The surface this antibody Fv covers on its target, the thiol reductase thioredoxin, centres on a helix where acidic side chains sit beside hydrophobic ones and a lysine. Nearby strands and loops add a tryptophan, a tyrosine and a leucine.

Target sequence: MRRVTIKNFWSYDSDECNIQIPIIKDLEEIFKGRVVFENINAEENKEEVERYGIKEFPTIIVECNGREKERFIGLTQELFLKKAIERALSECQ

Starting Fv: VH: QVQLQQSGTELMRPGASVKISCKAFGYTKNFPMINWMKQRPGQGLDWIGYIYPELGITTNNRKFKGKATLTVDRSSSTAYMELSSLTSEDSAVYYCARNKFSSGKRAYWGQGTLVTVSA VL: DIVLTQSPTYLAVSLGQRATISCRASESNIDPEYLQMHWYQQKPGQPPKLLIYRASNLASGIPARFSGSGSRTDFTLTINPVETDDVATYYCQQTYFGKLTFGSGTKLEIK

Every verdict on binding here comes from a prediction, and the structures too are computed rather than measured. Numbering is sequential along each chain, not by an antibody scheme. Binder residues are marked heavy or light; all others belong to the target.

At the start, the heavy chain's binding loops (CDRs) meet target Asp13, Asp15, Glu16, Ile19 and Leu75, while the light chain's cover Trp10, Tyr12, Ile21, Pro22 and Lys25. Each mutant is built from, and compared with, the parent sequence, meaning the best design so far.

Q: What happens with heavy Tyr52Asn and light Gly98Gln?

A: Computed binding goes down sharply. Heavy Tyr52, in CDR-H2, hydrogen-bonds to target Glu16 and rests against Glu16, Ile19 and Leu75, while light Gly98 only grazes Asn18. Asparagine may suit that partly hydrophobic patch poorly, but the mutant cannot be placed reliably, and either substitution could be responsible.

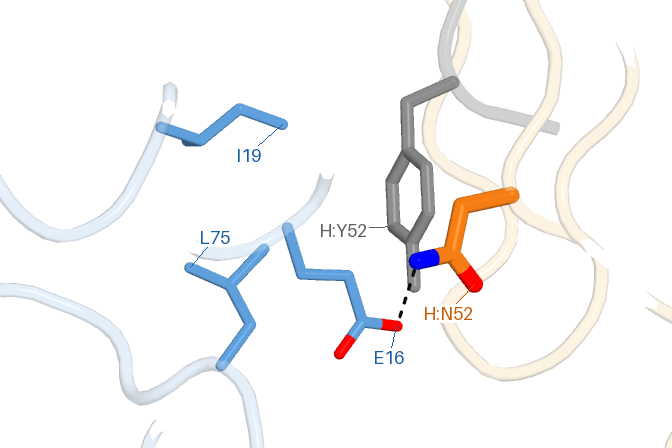
Heavy Tyr52Asn, with the old side chain gray, the new one orange, and target Glu16, Ile19 and Leu75 blue. Here and below, any dashes link polar atoms that lie close in one sampled model; the text counts only contacts that most of the models share.

Q: How do heavy Tyr50Lys, heavy Tyr52Arg and light Phe97Met fare?

A: The predicted effect is strongly negative, with no dependable pose. Both tyrosines border target Ile19, and light Phe97 covers Ile21, Pro22 and Lys25. Positive charges might complement nearby Glu16, but burying them beside an isoleucine could cost more than it returns.

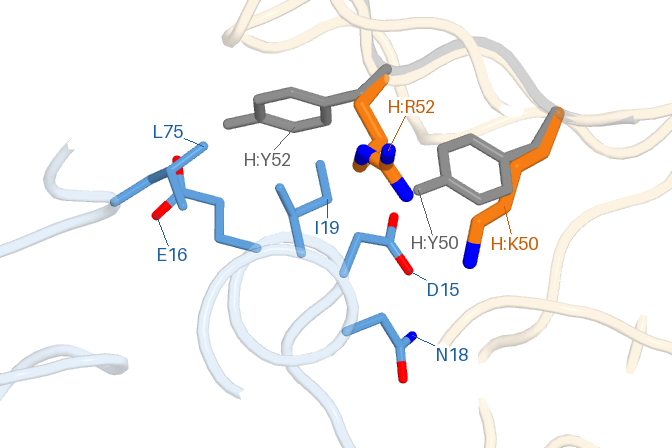
Heavy Tyr52Arg and Tyr50Lys, laid onto the parent's pose, near target Asp15, Glu16 and Ile19.

Q: What about light Asp31Asn with light Arg54Trp?

A: Computed binding falls steeply. Light Asp31 forms a salt bridge with target Lys25, which neutral asparagine cannot keep. Light Arg54, in CDR-L2, lies against Tyr12, where a rigid tryptophan may fit less easily. The new contacts are too uncertain to test either idea.

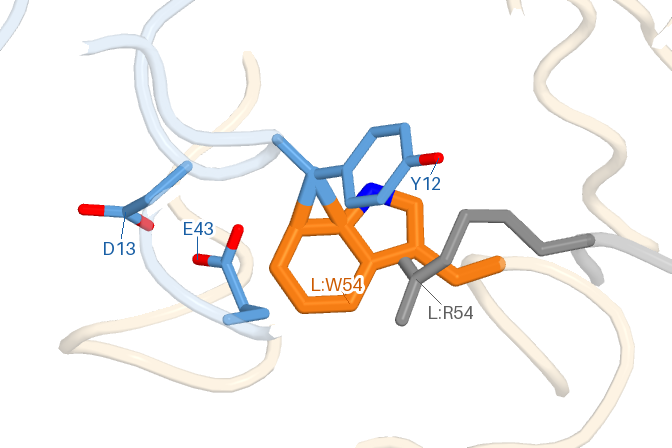
Light Arg54Trp beside target Tyr12, Asp13 and Glu43.

Q: What comes of heavy Tyr52Val, Leu55Gly and Phe101Tyr?

A: Computed binding is about level, and the parent sequence stays. Valine still touches target Glu16 and Leu75 but gives up the hydrogen bond and Ile19, and glycine loses leucine's contact with Leu75. In CDR-H3, heavy Tyr101 gains a backbone hydrogen bond to Asp13. Elsewhere, heavy Tyr50 replaces heavy Ile57 against Ile19, and heavy Met33 loses its backbone bond to Asp15. Gains and losses may cancel.

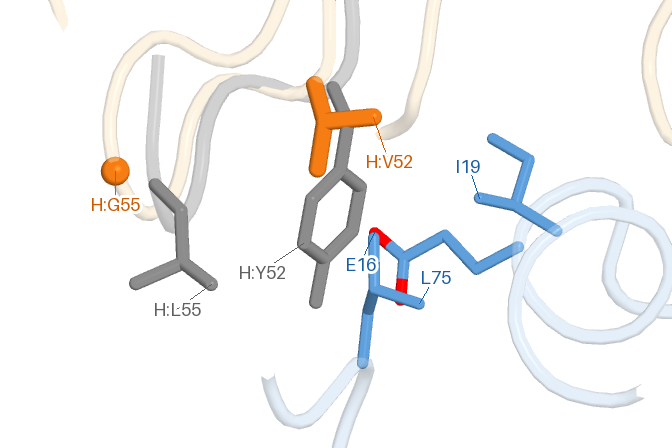
Heavy Tyr52Val and Leu55Gly near target Glu16, Ile19 and Leu75, with the old binder laid onto the new pose.

Q: And heavy Tyr50Met with light Tyr34Leu?

A: This pair sends computed binding far down. Heavy Tyr50 only brushes target Ile19, whereas light Tyr34, in CDR-L1, spans Trp10, Ile21 and Lys25. Losing that broad ring is a plausible cause, though no trustworthy pose confirms it.

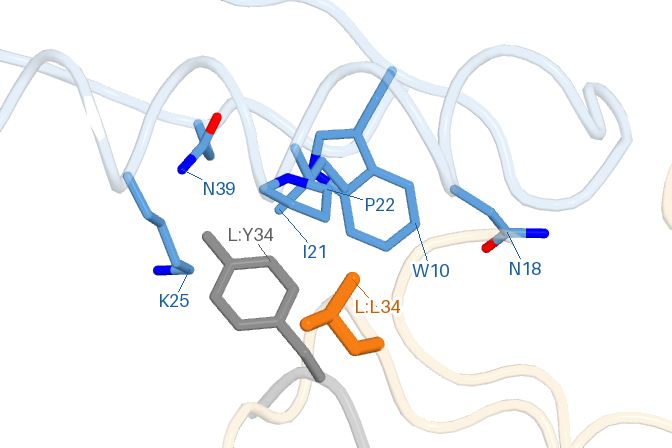
Light Tyr34Leu among target Trp10, Ile21, Lys25 and Asn39.

Q: What do heavy Pro32Tyr and Tyr52Trp do?

A: They have a large negative predicted effect. Heavy Pro32 sits at the edge of target Asp15, and heavy Tyr52 fits against Glu16, Ile19 and Leu75. Two bulkier side chains may crowd the helix, but their placement is unresolved.

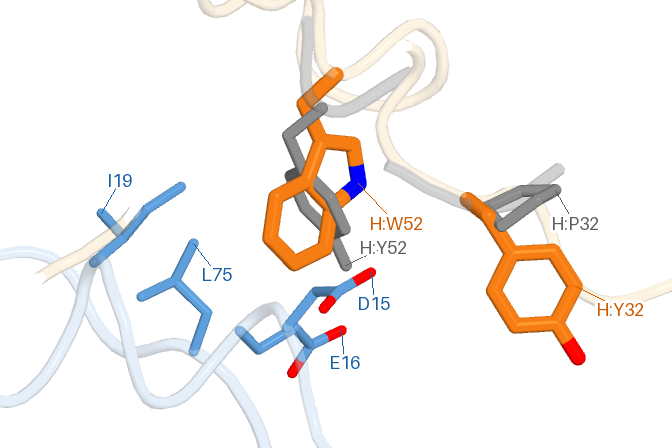
Heavy Tyr52Trp and Pro32Tyr with target Asp15, Glu16, Ile19 and Leu75.

Q: How about heavy Tyr52Ile, heavy Ile57Tyr and light Arg54Asp?

A: Computed binding drops a long way, and the mutant finds no convincing pose. The substitutions remove the hydroxyl that bonds to target Glu16, enlarge a side chain resting on Ile19 and reverse the charge beside Tyr12. The new aspartate might also repel nearby Asp13.

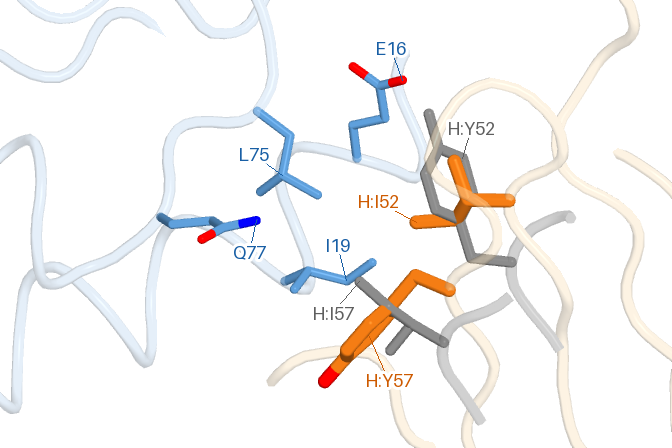
Heavy Tyr52Ile and Ile57Tyr near target Glu16, Ile19, Leu75 and Gln77.

Q: What follows from heavy Tyr52Lys, heavy Ile57Phe and light Gly98Gln?

A: Computed binding goes down, though less severely. Lysine could pair with target Glu16, but may not replace the ring's packing against Ile19 and Leu75. The other substitutions add bulk near Ile19 and Asn18. Without a reliable structure, the cause stays open.

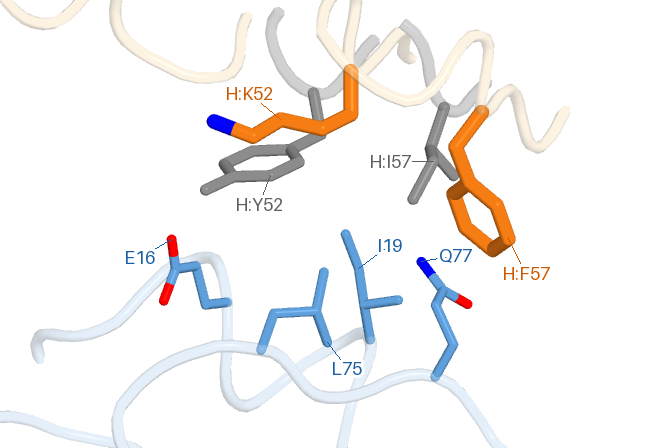
Heavy Tyr52Lys and Ile57Phe, laid onto the parent's pose, beside target Glu16, Ile19 and Leu75.

Q: What about heavy Pro32Glu, heavy Asn99Arg and light Phe97Leu?

A: Computed binding goes up, and all three substitutions enter the parent sequence. The contacts do not explain why. In CDR-L3, light Leu97 keeps target Ile21 but lets go of Pro22 and Lys25. Heavy Glu32 and Glu54 now sit near the like charges of Asp15 and Glu16, respectively, and heavy Tyr52 slips off Leu75. Heavy position 99 makes no lasting target contact before or after.

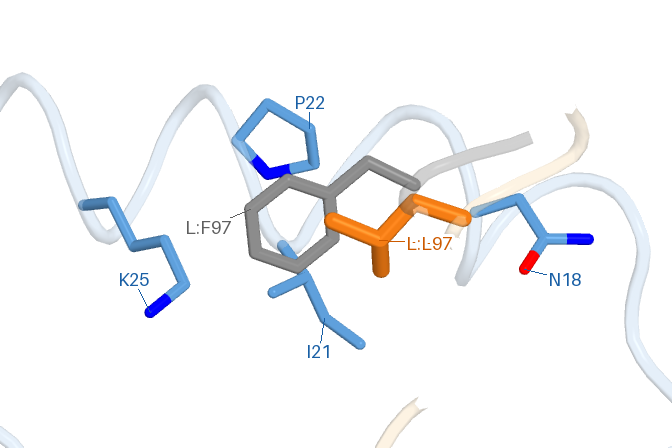
Light Phe97Leu with target Asn18, Ile21, Pro22 and Lys25.

Q: How do heavy Phe31Arg and Phe101Tyr fare?

A: The predicted effect is positive, and both are carried forward. In CDR-H1, heavy Phe31 has no stable partner, but arginine lies along target Glu16 and forms a salt bridge with it. Heavy Phe101 hardly reaches Asp13, whereas tyrosine presses against Asp13 and Asp15 and hydrogen-bonds to Asp15. Heavy Tyr52 also regains Leu75. A cation and a hydroxyl both suit carboxylates, which probably explains the gain, although their shares cannot be separated.

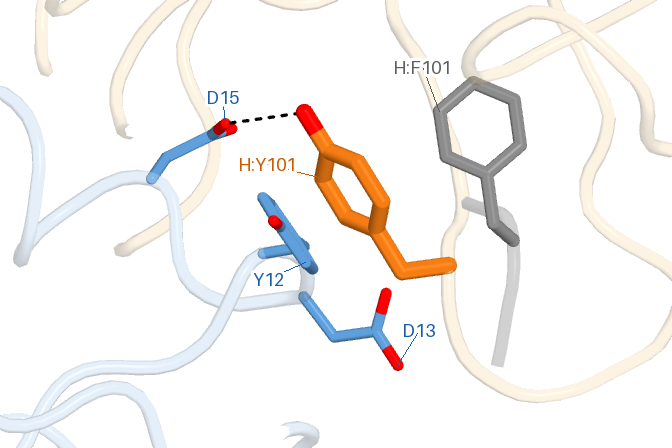
Heavy Phe101Tyr beside target Tyr12, Asp13 and Asp15.

Q: What happens with heavy Arg31Phe, heavy Tyr101Phe and light Leu97Glu?

A: Computed binding goes down sharply. Light Glu97 trades target Ile21 for Pro22, a salt bridge with Lys25 and a backbone hydrogen bond to Asn18. However, the two reversions erase the Glu16 salt bridge and the tyrosine's bond to Asp15, and heavy Tyr52 and Ile57 leave Ile19. The new polar contacts apparently cannot cover those losses.

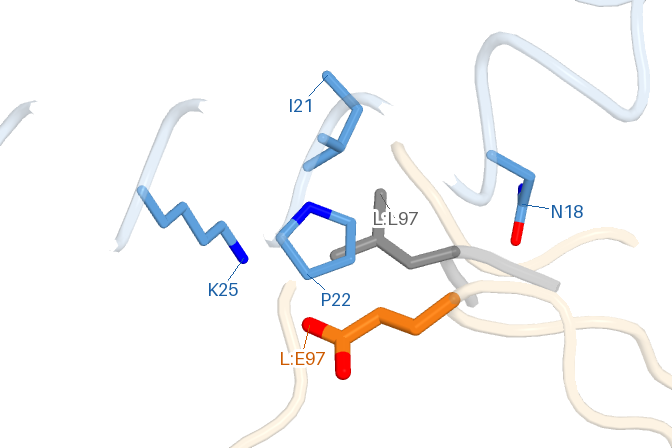
Light Leu97Glu with target Asn18, Ile21, Pro22 and Lys25.

Q: What do light Leu97His and Gly98Asp do?

A: Predicted binding is essentially unchanged, so neither is kept. Histidine holds target Ile21 and adds Pro22. Light Asp98 touches Ile19 and makes a backbone-to-backbone hydrogen bond with Asn18, which glycine only skims. Meanwhile, light Tyr34 loses Lys25 and the hydrogen bond it makes to Asn39 in the parent sequence, perhaps offsetting the gains.

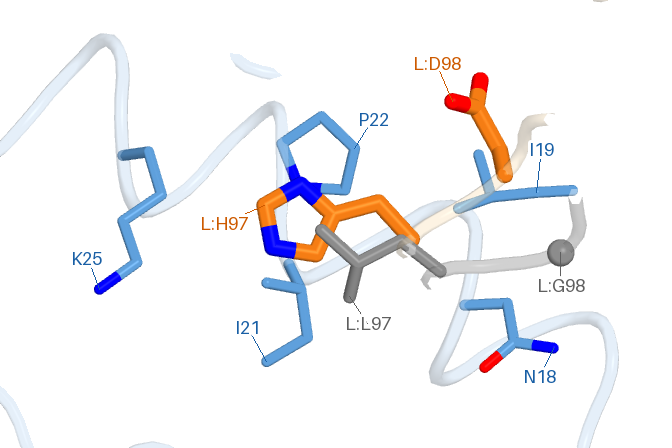
Light Leu97His and Gly98Asp along target Asn18, Ile19, Ile21 and Pro22.

Q: And heavy Tyr50Asn with light Tyr34Leu?

A: The predicted effect is large and negative. Leucine still meets target Trp10 and Ile21, but loses Lys25 and has no hydroxyl for Asn39. Heavy Asn50 gives up tyrosine's faint touch on Ile19, and heavy Ile57 loses that residue too. Thinner packing at either site could be responsible.

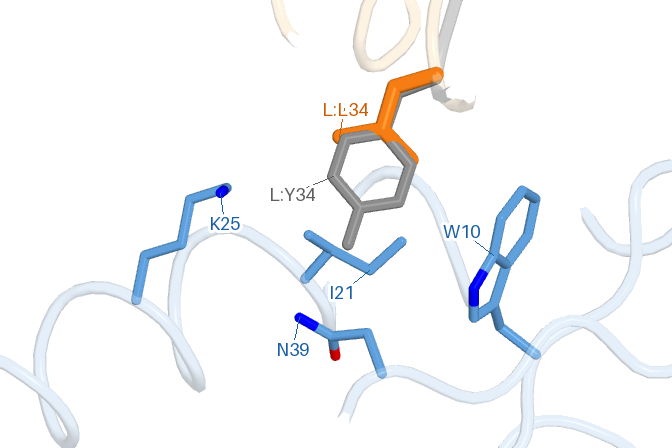
Light Tyr34Leu facing target Trp10, Ile21, Lys25 and Asn39.

Q: What comes of heavy Arg31Tyr, heavy Leu55Lys and light Arg54Phe?

A: Computed binding ends up far lower, and the new contacts cannot be assigned. Tyrosine cannot reproduce arginine's salt bridge with target Glu16, lysine brings charge near hydrophobic Leu75, and phenylalanine replaces the arginine lying on Tyr12. Removing two arginines near an acidic surface plausibly contributes.

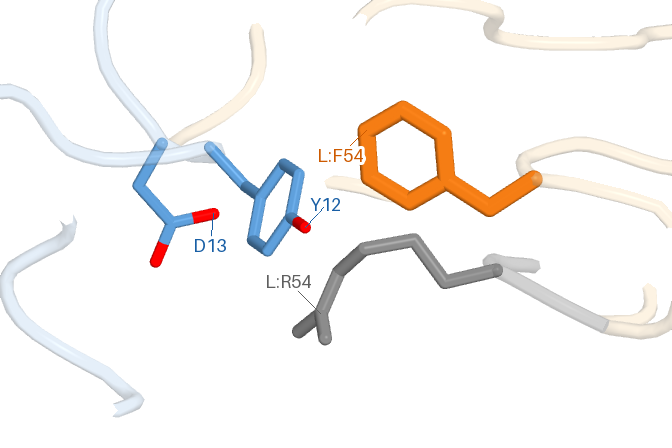
Light Arg54Phe next to target Tyr12 and Asp13.

Q: How about heavy Tyr52Lys with light Glu33Tyr?

A: Computed binding falls heavily, despite attractive new contacts. Light Tyr33 keeps target Trp10, removes a like charge near Glu44 and hydrogen-bonds to the Asn39 backbone. Heavy Lys52 forms a salt bridge with Glu16 but abandons Ile19 and Leu75. Heavy Arg31 also loses its packing against Glu16, and heavy Tyr101 its bond to Asp15, suggesting that the new bridge comes at its neighbours' expense.

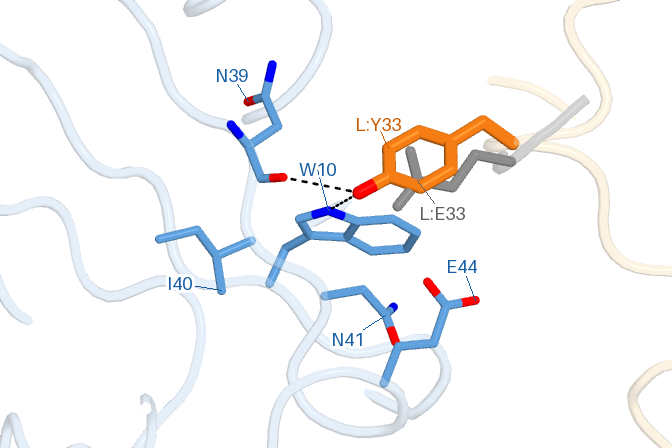
Light Glu33Tyr near target Trp10, Asn39, Asn41 and Glu44.

Q: What follows from heavy Arg31Tyr and light Tyr34Asn?

A: The effect on predicted binding is strongly negative, and no credible pose emerges. One substitution removes the charge paired with target Glu16. The other leaves a small amide that is probably unable to span Trp10, Ile21 and Lys25 as the ring does.

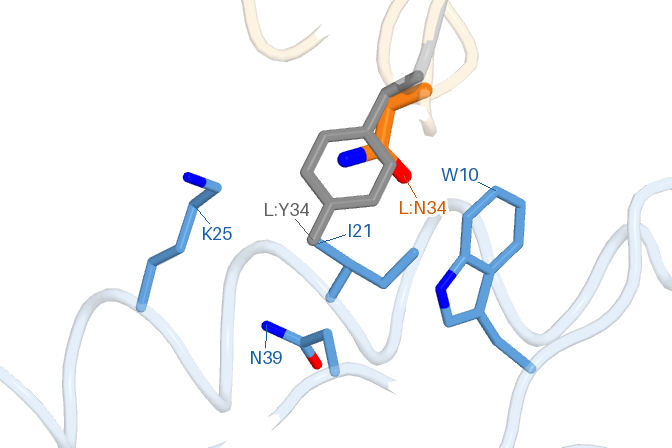
Light Tyr34Asn, laid onto the parent's pose, with target Trp10, Ile21, Lys25 and Asn39.

Q: What happens with heavy Tyr52Lys, light Tyr34Phe and light Gly98Leu?

A: Computed binding goes down by a wide margin. Phenylalanine preserves the ring's packing but not its hydrogen bond to target Asn39, and leucine adds contact with Asn18 and Ile19. Heavy Lys52 forms salt bridges with Asp15 and Glu16, yet again leaves Ile19 and Leu75. Heavy Arg31, Met33 and Tyr101 lose packing against Glu16, Ile19 and Asp15, respectively. Extra salt bridges seem a poor exchange for that close fit.

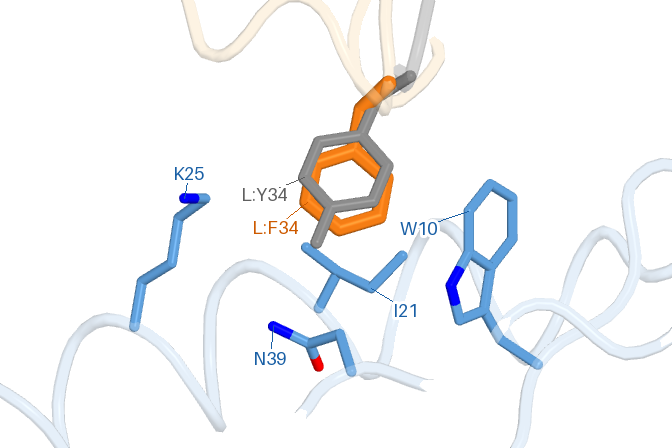
Light Tyr34Phe among target Trp10, Ile21, Lys25 and Asn39.

The best design carries heavy Phe31Arg, Pro32Glu, Asn99Arg and Phe101Tyr, plus light Phe97Leu. Its computed binding is far above that of the start, and its interface is predicted with confidence.

Final Fv: VH: QVQLQQSGTELMRPGASVKISCKAFGYTKNREMINWMKQRPGQGLDWIGYIYPELGITTNNRKFKGKATLTVDRSSSTAYMELSSLTSEDSAVYYCARRKYSSGKRAYWGQGTLVTVSA VL: DIVLTQSPTYLAVSLGQRATISCRASESNIDPEYLQMHWYQQKPGQPPKLLIYRASNLASGIPARFSGSGSRTDFTLTINPVETDDVATYYCQQTYLGKLTFGSGTKLEIK

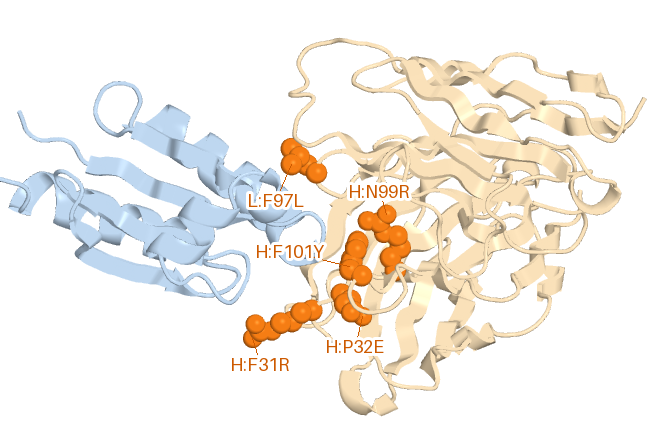
The whole final complex, with the target pale blue, the binder pale orange and side chains that differ from the start as orange spheres.

Along the target's acidic stretch, the predictions favor cations and hydrogen-bond donors in particular places: heavy Arg31 at Glu16, heavy Tyr101 at Asp15 and heavy Lys105 at Asp13. Beside them, they favor hydrophobic cover for Ile19 from heavy Met33, Tyr52 and Ile57. Tyrosine at heavy position 52 serves both needs. Among its replacements, all tested alongside other substitutions, only valine appears in a mutant that holds level.

On the other side, the predictions favor light Tyr34, with its ring across target Trp10, Ile21 and Lys25 and a hydrogen bond to Asn39. Light Gln36 and Arg54 cover Tyr12. Light position 97 looks more tolerant, with leucine or histidine against Ile21. Heavy Glu32 and Arg99 arrive with a predicted gain but have no evident role.

The changes to avoid, judging from these combined substitutions, are replacing light Tyr34, light Arg54, heavy Arg31 or heavy Tyr50, and putting a positive charge at heavy position 52. On this surface, the predictions favor a new salt bridge when the packing around Ile19 survives with it.